# Tuning a nanobody against oxaloacetate decarboxylase

The target is the oxaloacetate decarboxylase alpha chain from Bacteroidia.

Target sequence: MEGKFFLVKGAQETPLQVGDTVKEGDVICYVEAMKTYNAIRAEFGGTVTAICVNPGDAVSEDDVLMKIG

Starting nanobody, numbered sequentially rather than by an antibody scheme: QVQLVESGGGLVQPGGSLRLSCAASGFTSSILTMAWFRQAPGKEREGVSWLAIQSGRTTYVDSVKDRFTISRHNANNTVYLQMNMLKPEDTAIYYCAAHAVRTEDGILRRRKYWGQGTQVTVSS

Co-folded model of the target and the binder:
């Protein structure tokens, strides 16, 4: 099953932007699959250098979602 | 390293039951869903059942609905497929799959992982 990419789960969240700094464990995006918003957390700290998909895009195997440097 | 290992396949008579297991190891990122696929001789691999890991939500292809149950052991990363009322047309290699998001070299990517498969044969 394909998922859909989102930067926020709801209207109360501020979307991450290129140039933002993240720490290990921070929620960086969501992938919705089977009506479940899966929080994706940073595996290490860094700076968001690219957001490679748009909110609502279907994401498939091997798609790049984000780059963190 | 990421691995999915299936077990529990075998030969059963029509109407019989089998329970397949899929042990997942080496995942350091979010597993979104785990699934069972099957491939019968001469046919394309088809999805059978899906489990959303964080919500517990399940779905099934119509041909196995009410006969097969996907479930998860909460204490480890093992997913099961309980197959009841087996029919000859269920004969196939059954594959476990995991749908995850993983970071490699600063690149966050959707990844799909497959096990080696386990043979299920339903025959008199």
């Amino acid at each position: 099953m394909e998922g859909k990419f989102f930067l926020v789960k709801g209207a109360q969240e501020t979307p991450l932007q290129v140039g933002d700094t993240v720490k290990e464990g921070d929620v960086i995006c969501y992938v919705e699959a089977m009506k479940t918003y899966n929080a994706i957390r940073a595996e290490f700290g860094g700076t968001v250098t690219a957001i490679c998909v748009n909110p609502g895009d279907a994401v498939s195997e091997d798609d790049v979602l984000m780059k963190i440097g | 390293q990421v691995q999915l290992v299936e077990s529990g396949g075998g030969l059963v008579q029509p109407g019989g039951s089998l329970r397949l297991s899929c042990a997942a190891s080496g995942f350091t990122s979010s597993i979104l869903t785990m699934a069972w696929f099957r491939q019968a001789p001469g046919k394309e691999r088809e999805g059978v059942s899906w489990l959303a890991i964080q919500s517990g939500r399940t779905t099934y292809v119509d041909s196995v609905k009410d006969r097969f149950t996907i479930s998860r052991h909460n204490a480890n990363n093992t997913v099961y497929l309980q197959m009841n009322m087996l029919k000859p047309e269920d004969t196939a290699i059954y594959y476990c799959a995991a749908h995850a998001v993983r970071t490699e070299d600063g690149i966050l990517r959707r990844r799909k992982y497959w096990g080696q498969g386990t043979q299920v044969t339903v025959s008199s």

All structures and binding changes here are computed predictions, not lab measurements.

## CDR1 and CDR2 around the target's M34

The first variant combines R57L in CDR2 with H99I in CDR3. The binder's R57 lies against the target's M34 and K35, close to the lysine's like charge, while H99 grazes target M1. The pair is predicted to be neutral, so the starting design remains the template, the best design so far. L57 only skims target M34 and T36, and I99 still grazes M1. Relief of charge repulsion may be offset by lost packing.

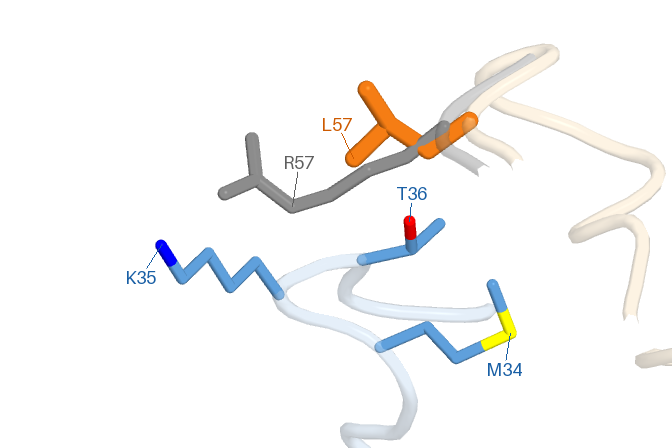
R57L beside target M34, K35 and T36, with the old side chain in gray, the new one in orange and target residues in blue. Dashes in these pictures mark polar contacts in a single prediction; only those that persist from model to model count as bonds in the text.

Next come S30Y and S55E. S30 in CDR1 brushes target A39 and I40, and S55 in CDR2 hydrogen-bonds to target T36. This variant ranks worse, even though Y30 gains a hydrogen bond to target E43 and E55 keeps the one to T36. The contacts do not explain the drop.

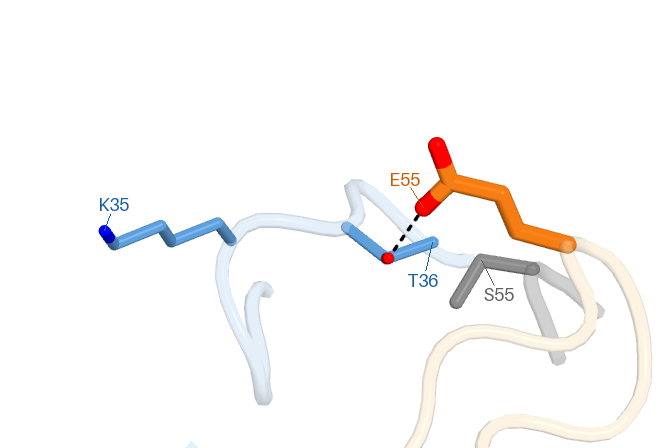
S55E beside target K35 and T36.

S55R changes the same partner of target T36, this time with T58S, at a position on the fringe of target M34. Predicted affinity falls. R55 rests against T36 without the hydrogen bond, and S58 stays peripheral. Both long, charged replacements for S55 appear in poorer variants, suggesting that a small side chain fits best, though neither is tested alone.

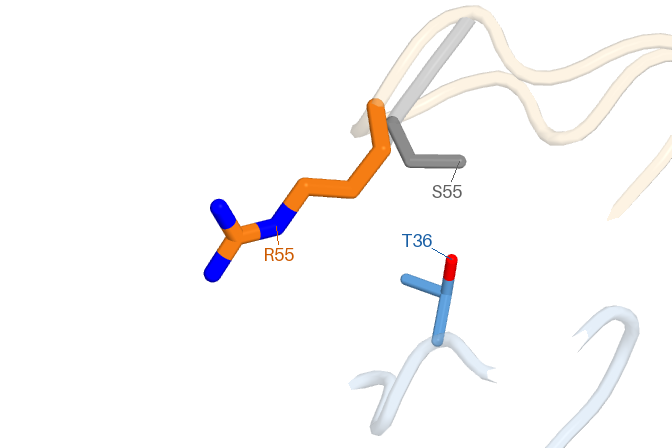
S55R next to target T36.

T33R and T58K put positive charges near target M34, which T33 presses against and T58 only brushes. The variant ranks far worse. R33 makes just glancing contact with target M1, A33 and M34, and K58 has no lasting partner. A plausible cause is the loss of compact packing against a nonpolar methionine, which offers a charge little in return for shedding water.

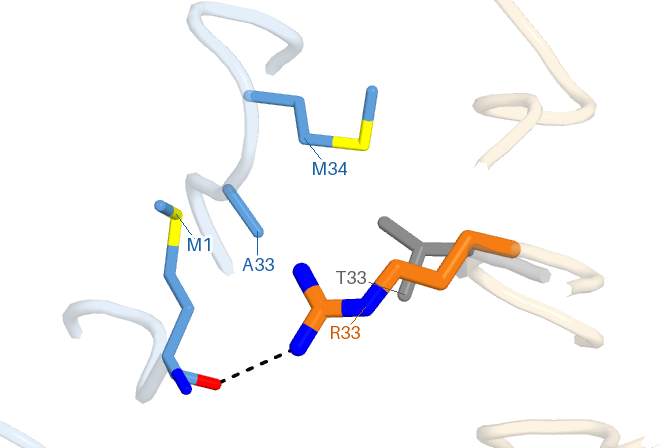
T33R among target M1, A33 and M34.

## CDR3 along the target's strand, and the M34 patch

L108N alters a CDR3 leucine that nestles against target I40, L65 and M66 while its backbone hydrogen-bonds to L65 and M66. This single substitution is predicted to destabilize the complex severely. The binder can no longer be placed reliably, so there are no new contacts to read. Asparagine is close to leucine in size but polar, which suggests that the backbone pairing needs a hydrophobic side chain to support it.

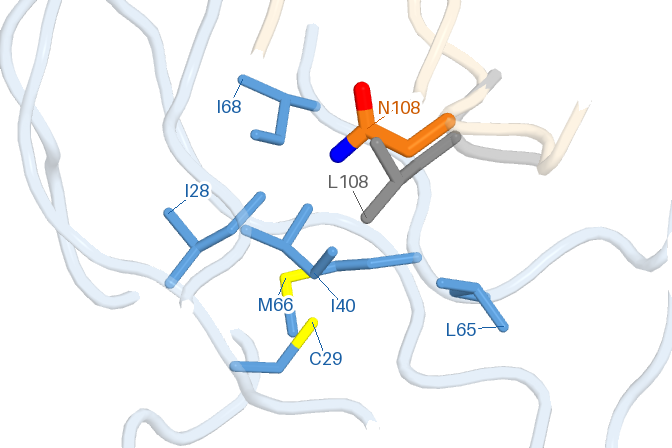
L108N with target I28, C29, I40, L65, M66 and I68.

In CDR2, L51D replaces a leucine that scarcely reaches target M34. Predicted affinity is essentially unchanged. D51 is just as marginal, which probably explains why the interface tolerates the charge. Whether the nanobody's own fold would tolerate it is a separate question.

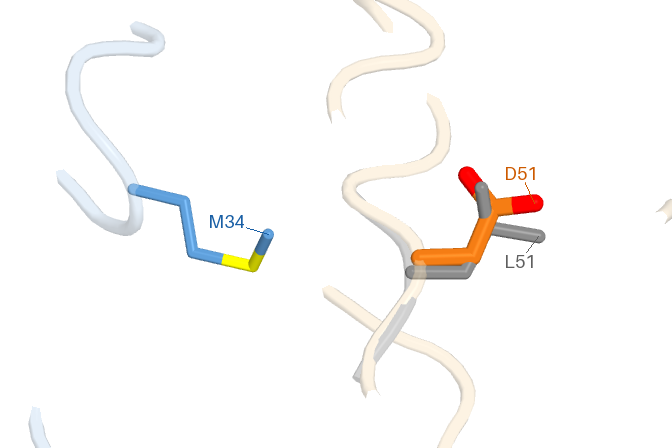
L51D near target M34.

R57A trims the arginine lying along target M34 and K35, and H99R lengthens the residue that grazes target M1. Together they are predicted to be deleterious. R99 now reaches M1 and hydrogen-bonds to its backbone, but A57 retains only a faint contact with M34. The packing lost at position 57 may outweigh any gain at 99.

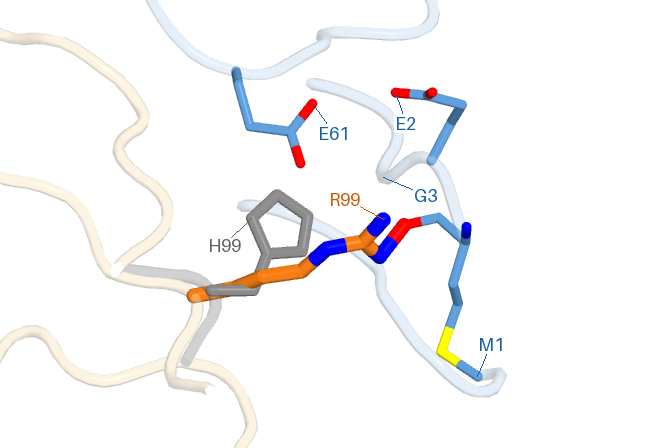
H99R with target M1, E2, G3 and E61.

R57S shortens that same neighbor of target M34 and K35, and T103I replaces a CDR3 threonine that hydrogen-bonds to target E43 and sits against E43 and F44. Predicted affinity falls sharply. S57 hardly meets M34, and I103 loses the hydrogen bonds, lying loosely near target I28 and R41 to E43. Isoleucine has no hydroxyl to offer the glutamate, a likely cost, although both substitutions may contribute.

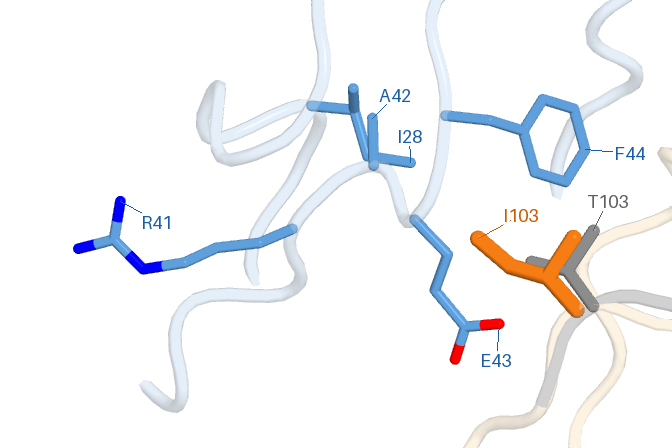
T103I beside target I28, R41, A42, E43 and F44.

Another variant pairs T33D with R109E. T33 contacts target M34, while R109 lies across target D62 and V64 and hydrogen-bonds to the D62 backbone. The result ranks far worse, and no trustworthy bound arrangement emerges. E109 could be repelled by the target's acidic E61, D62 and D63, and D33 seems a poor match for methionine, but the effects cannot be separated.

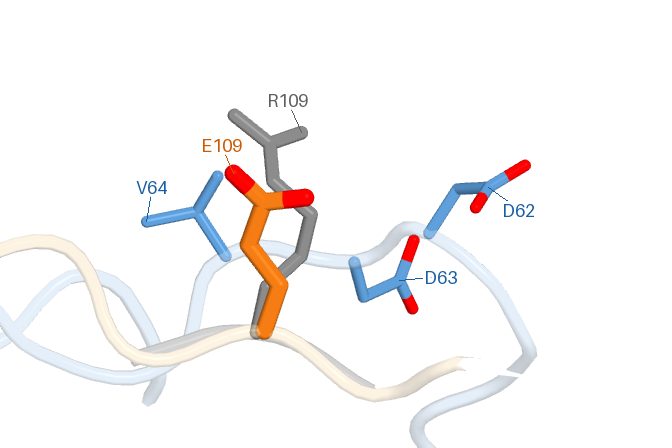
R109E with target D62, D63 and V64.

W50Y swaps aromatic rings at a CDR2 position that leans on target M1 and M34. It is predicted to be neutral, leaving the starting design as the template. Y50 contacts the same methionines, so the smaller ring appears to be enough.

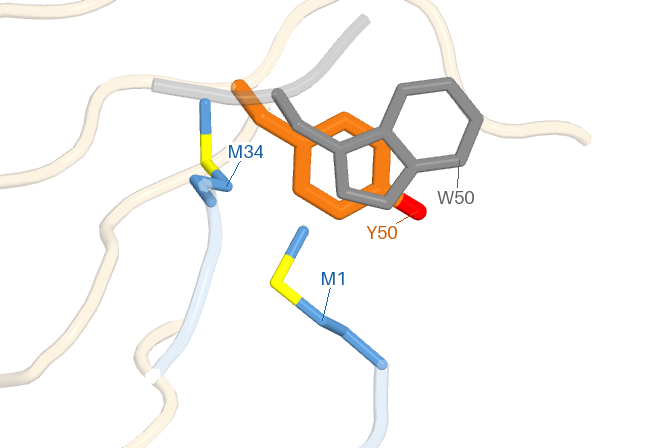
W50Y against target M1 and M34.

## The target's N-terminus and the V59 to D63 stretch

H99R returns, now with R110Y. H99 grazes target M1; R110 lies on target V59 and S60, hydrogen-bonds to the V59 backbone, and pairs its own backbone with target D62 and D63. The variant ranks better and becomes the template. R99 hydrogen-bonds to the M1 backbone. Y110 keeps the backbone pairing and the packing on V59 and S60, while reaching target V31 and hydrogen-bonding to the backbone of target G3. An uncharged side chain may suit these valines better than arginine does, though the credit belongs to the pair.

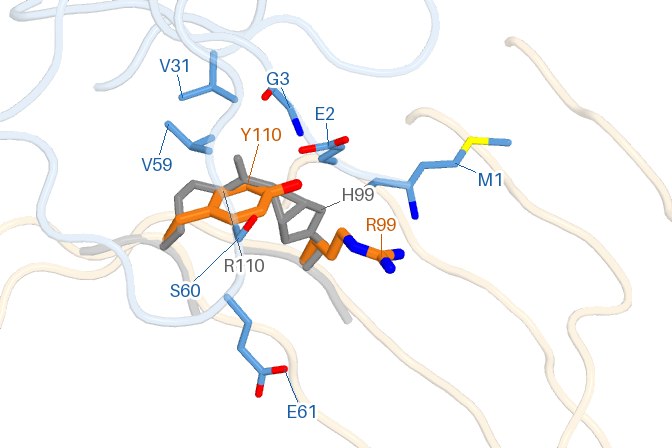
R110Y and H99R among target M1, E2, G3, V31, V59, S60 and E61.

On this template, I107V shortens a residue touching target V64, and Y110L removes the ring that spans target G3, V31, V59 and S60. The variant ranks about the same and is not kept. V107 still meets V64. L110 loses G3 and V31 but holds V59, S60 and the backbone pairing, while binder S30 and Q54 gain hydrogen bonds elsewhere. Hydrophobic bulk at 110 may matter more than the tyrosine hydroxyl.

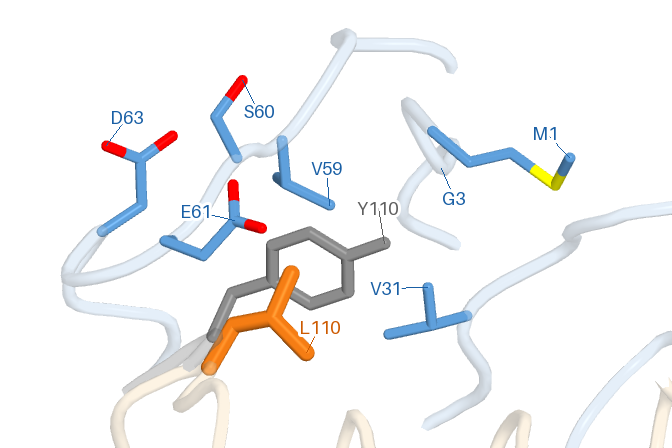
Y110L with nearby target residues including G3, V31, V59 and S60.

## CDR1 and the surface from N38 to E43

S29Y enlarges a CDR1 serine at the edge of target E43, while R99K replaces the arginine bonded to the target's M1 backbone. Predicted affinity holds steady, and the template stays. Y29 spreads over target E24, G25, R41 and E43 and hydrogen-bonds to E24. However, K99 merely brushes target E2, and binder T103 loses a hydrogen bond to E43, so gains and losses may cancel.

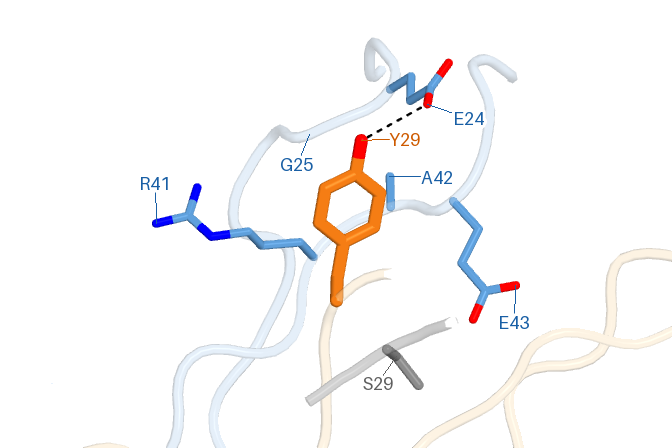
S29Y beside target E24, G25, R41, A42 and E43.

L32F changes a CDR1 leucine seated on target V31 and N38, and T59Q changes a CDR2 threonine that skims target M1 and M34. The pair is predicted to stabilize the complex, and both substitutions are carried forward. F32 keeps the leucine's partners, and Q59 remains peripheral. Elsewhere, binder Q54 engages target A39 and binder R102 forms a salt bridge with target E43, while T103 gives up a hydrogen bond to that glutamate. The larger ring may settle the neighboring loops, but its effect is not isolated.

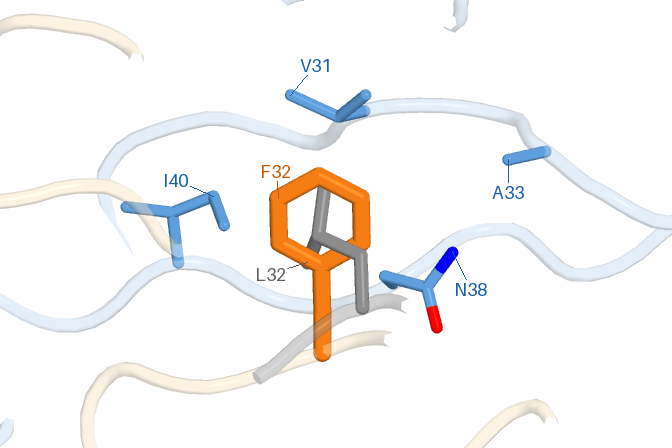
L32F against target V31, A33, N38 and I40.

## The acidic loop at E61 and D62

K112H replaces a CDR3 lysine lying beside target E61. The variant ranks worse than the new template. H112 still touches E61, but binder Q54, L108 and R109 each lose some packing. Histidine is shorter and mostly uncharged, so it probably complements this acidic surface less well.

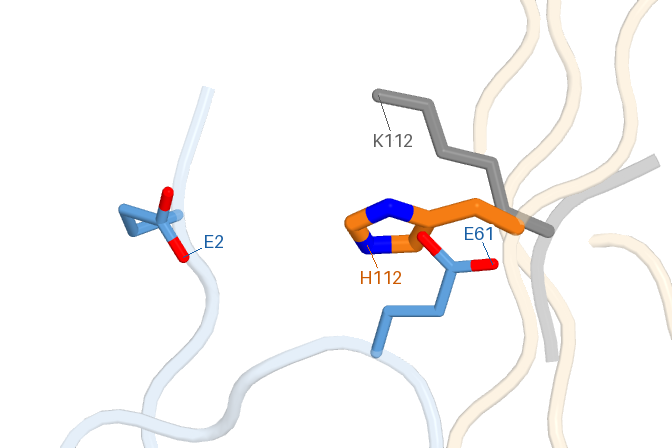
K112H near target E2 and E61.

The same substitution beside target E61 is then combined with R99K; in the current template, R99 only grazes target E2. This too is predicted to be deleterious. K99 hydrogen-bonds to the target's M1 backbone, and H112 stays on E61. Because K112H ranks worse alone, it is the likelier cause.

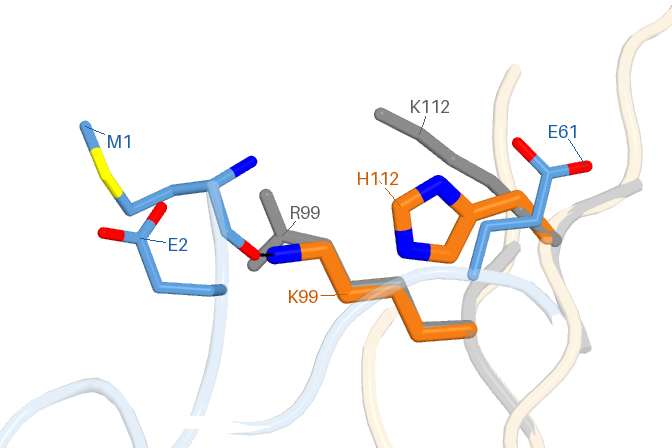
R99K and K112H with target M1, E2 and E61.

Q59M and R109H act on separate patches. Q59 brushes target M34, while R109 covers target D62 and V64 and hydrogen-bonds to the D62 backbone. Predicted affinity falls. M59 gains packing with target M1 and M34, but H109 loses the hydrogen bond and hardly engages the loop, and binder L108 slips off target I40 and L65. Together with the R109E variant, this suggests that the acidic loop prefers a long, positive side chain.

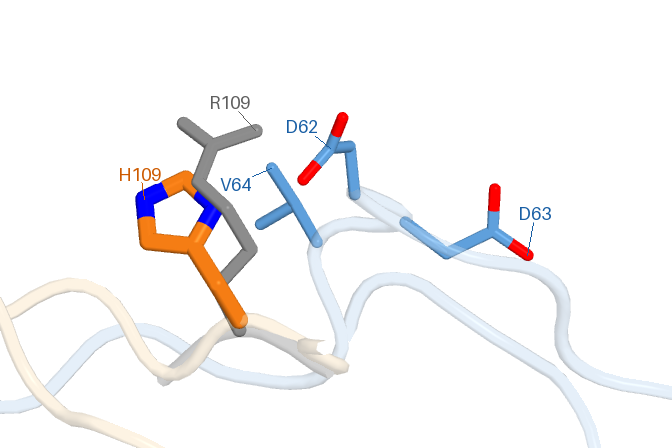
R109H beside target D62, D63 and V64.

## CDR1 at M34

T33I replaces a threonine that, in the current template, makes only light contact with target M34. Predicted affinity rises, and the substitution is kept. I33 sits against M34, binder R99 hydrogen-bonds to the target's E2 backbone, and binder T103 meets target F44, although L108 loses target I40 and R57 nears the like charge of target K35. Isoleucine keeps threonine's branched shape but is larger and nonpolar. That likely suits methionine, and it fits the poor ranks of the variants with arginine or aspartate here.

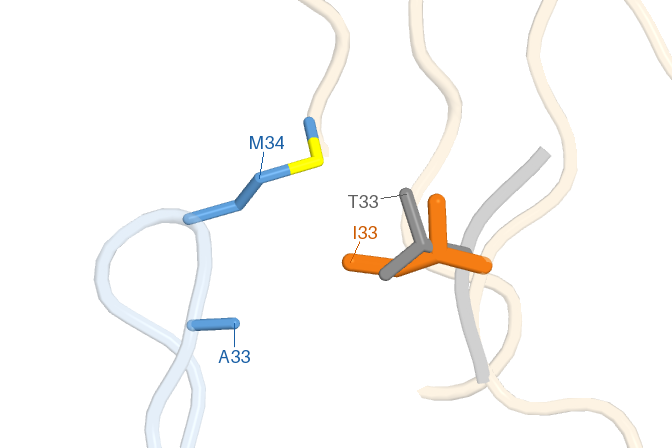
T33I next to target A33 and M34.

## What this target wants from a binder

The best design carries L32F, T33I, T59Q, H99R and R110Y. It ranks far better than the start, and its interface is predicted with confidence.

Final nanobody: QVQLVESGGGLVQPGGSLRLSCAASGFTSSIFIMAWFRQAPGKEREGVSWLAIQSGRTQYVDSVKDRFTISRHNANNTVYLQMNMLKPEDTAIYYCAARAVRTEDGILRYRKYWGQGTQVTVSS

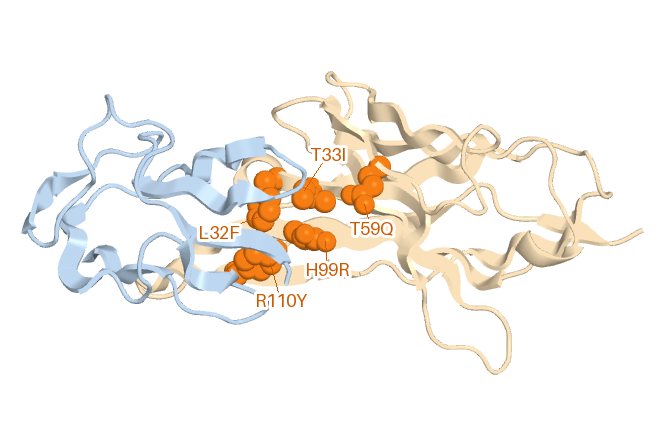
The whole final complex, with the target in pale blue, the binder in pale orange and the side chains that differ from the start as orange spheres.

The predictions favor a CDR3 that pairs its backbone, through G106, L108 and Y110, with the target's stretch from D62 to I68. A hydrophobic side chain at 108 is the clearest requirement, and 110 accepts tyrosine or leucine. Around these, the binder's positive R109, R111 and K112 complement the target's D62, E61 and E2, while binder R102 and T103 engage target E43.

On the other patch, the predictions favor surrounding target M34 with nonpolar groups: isoleucine at binder position 33, an aromatic ring at 50 and the small A52. Nearby, the binder's F32 covers target V31, N38 and I40, and its S55 offers a compact hydroxyl to target T36.

They argue against a polar residue at 108 or histidine at 112. Less directly, since the evidence comes from paired substitutions, they also disfavor charges at 33 or 55, very short side chains at 57, losing the hydroxyl at 103 and replacing the arginine at 109.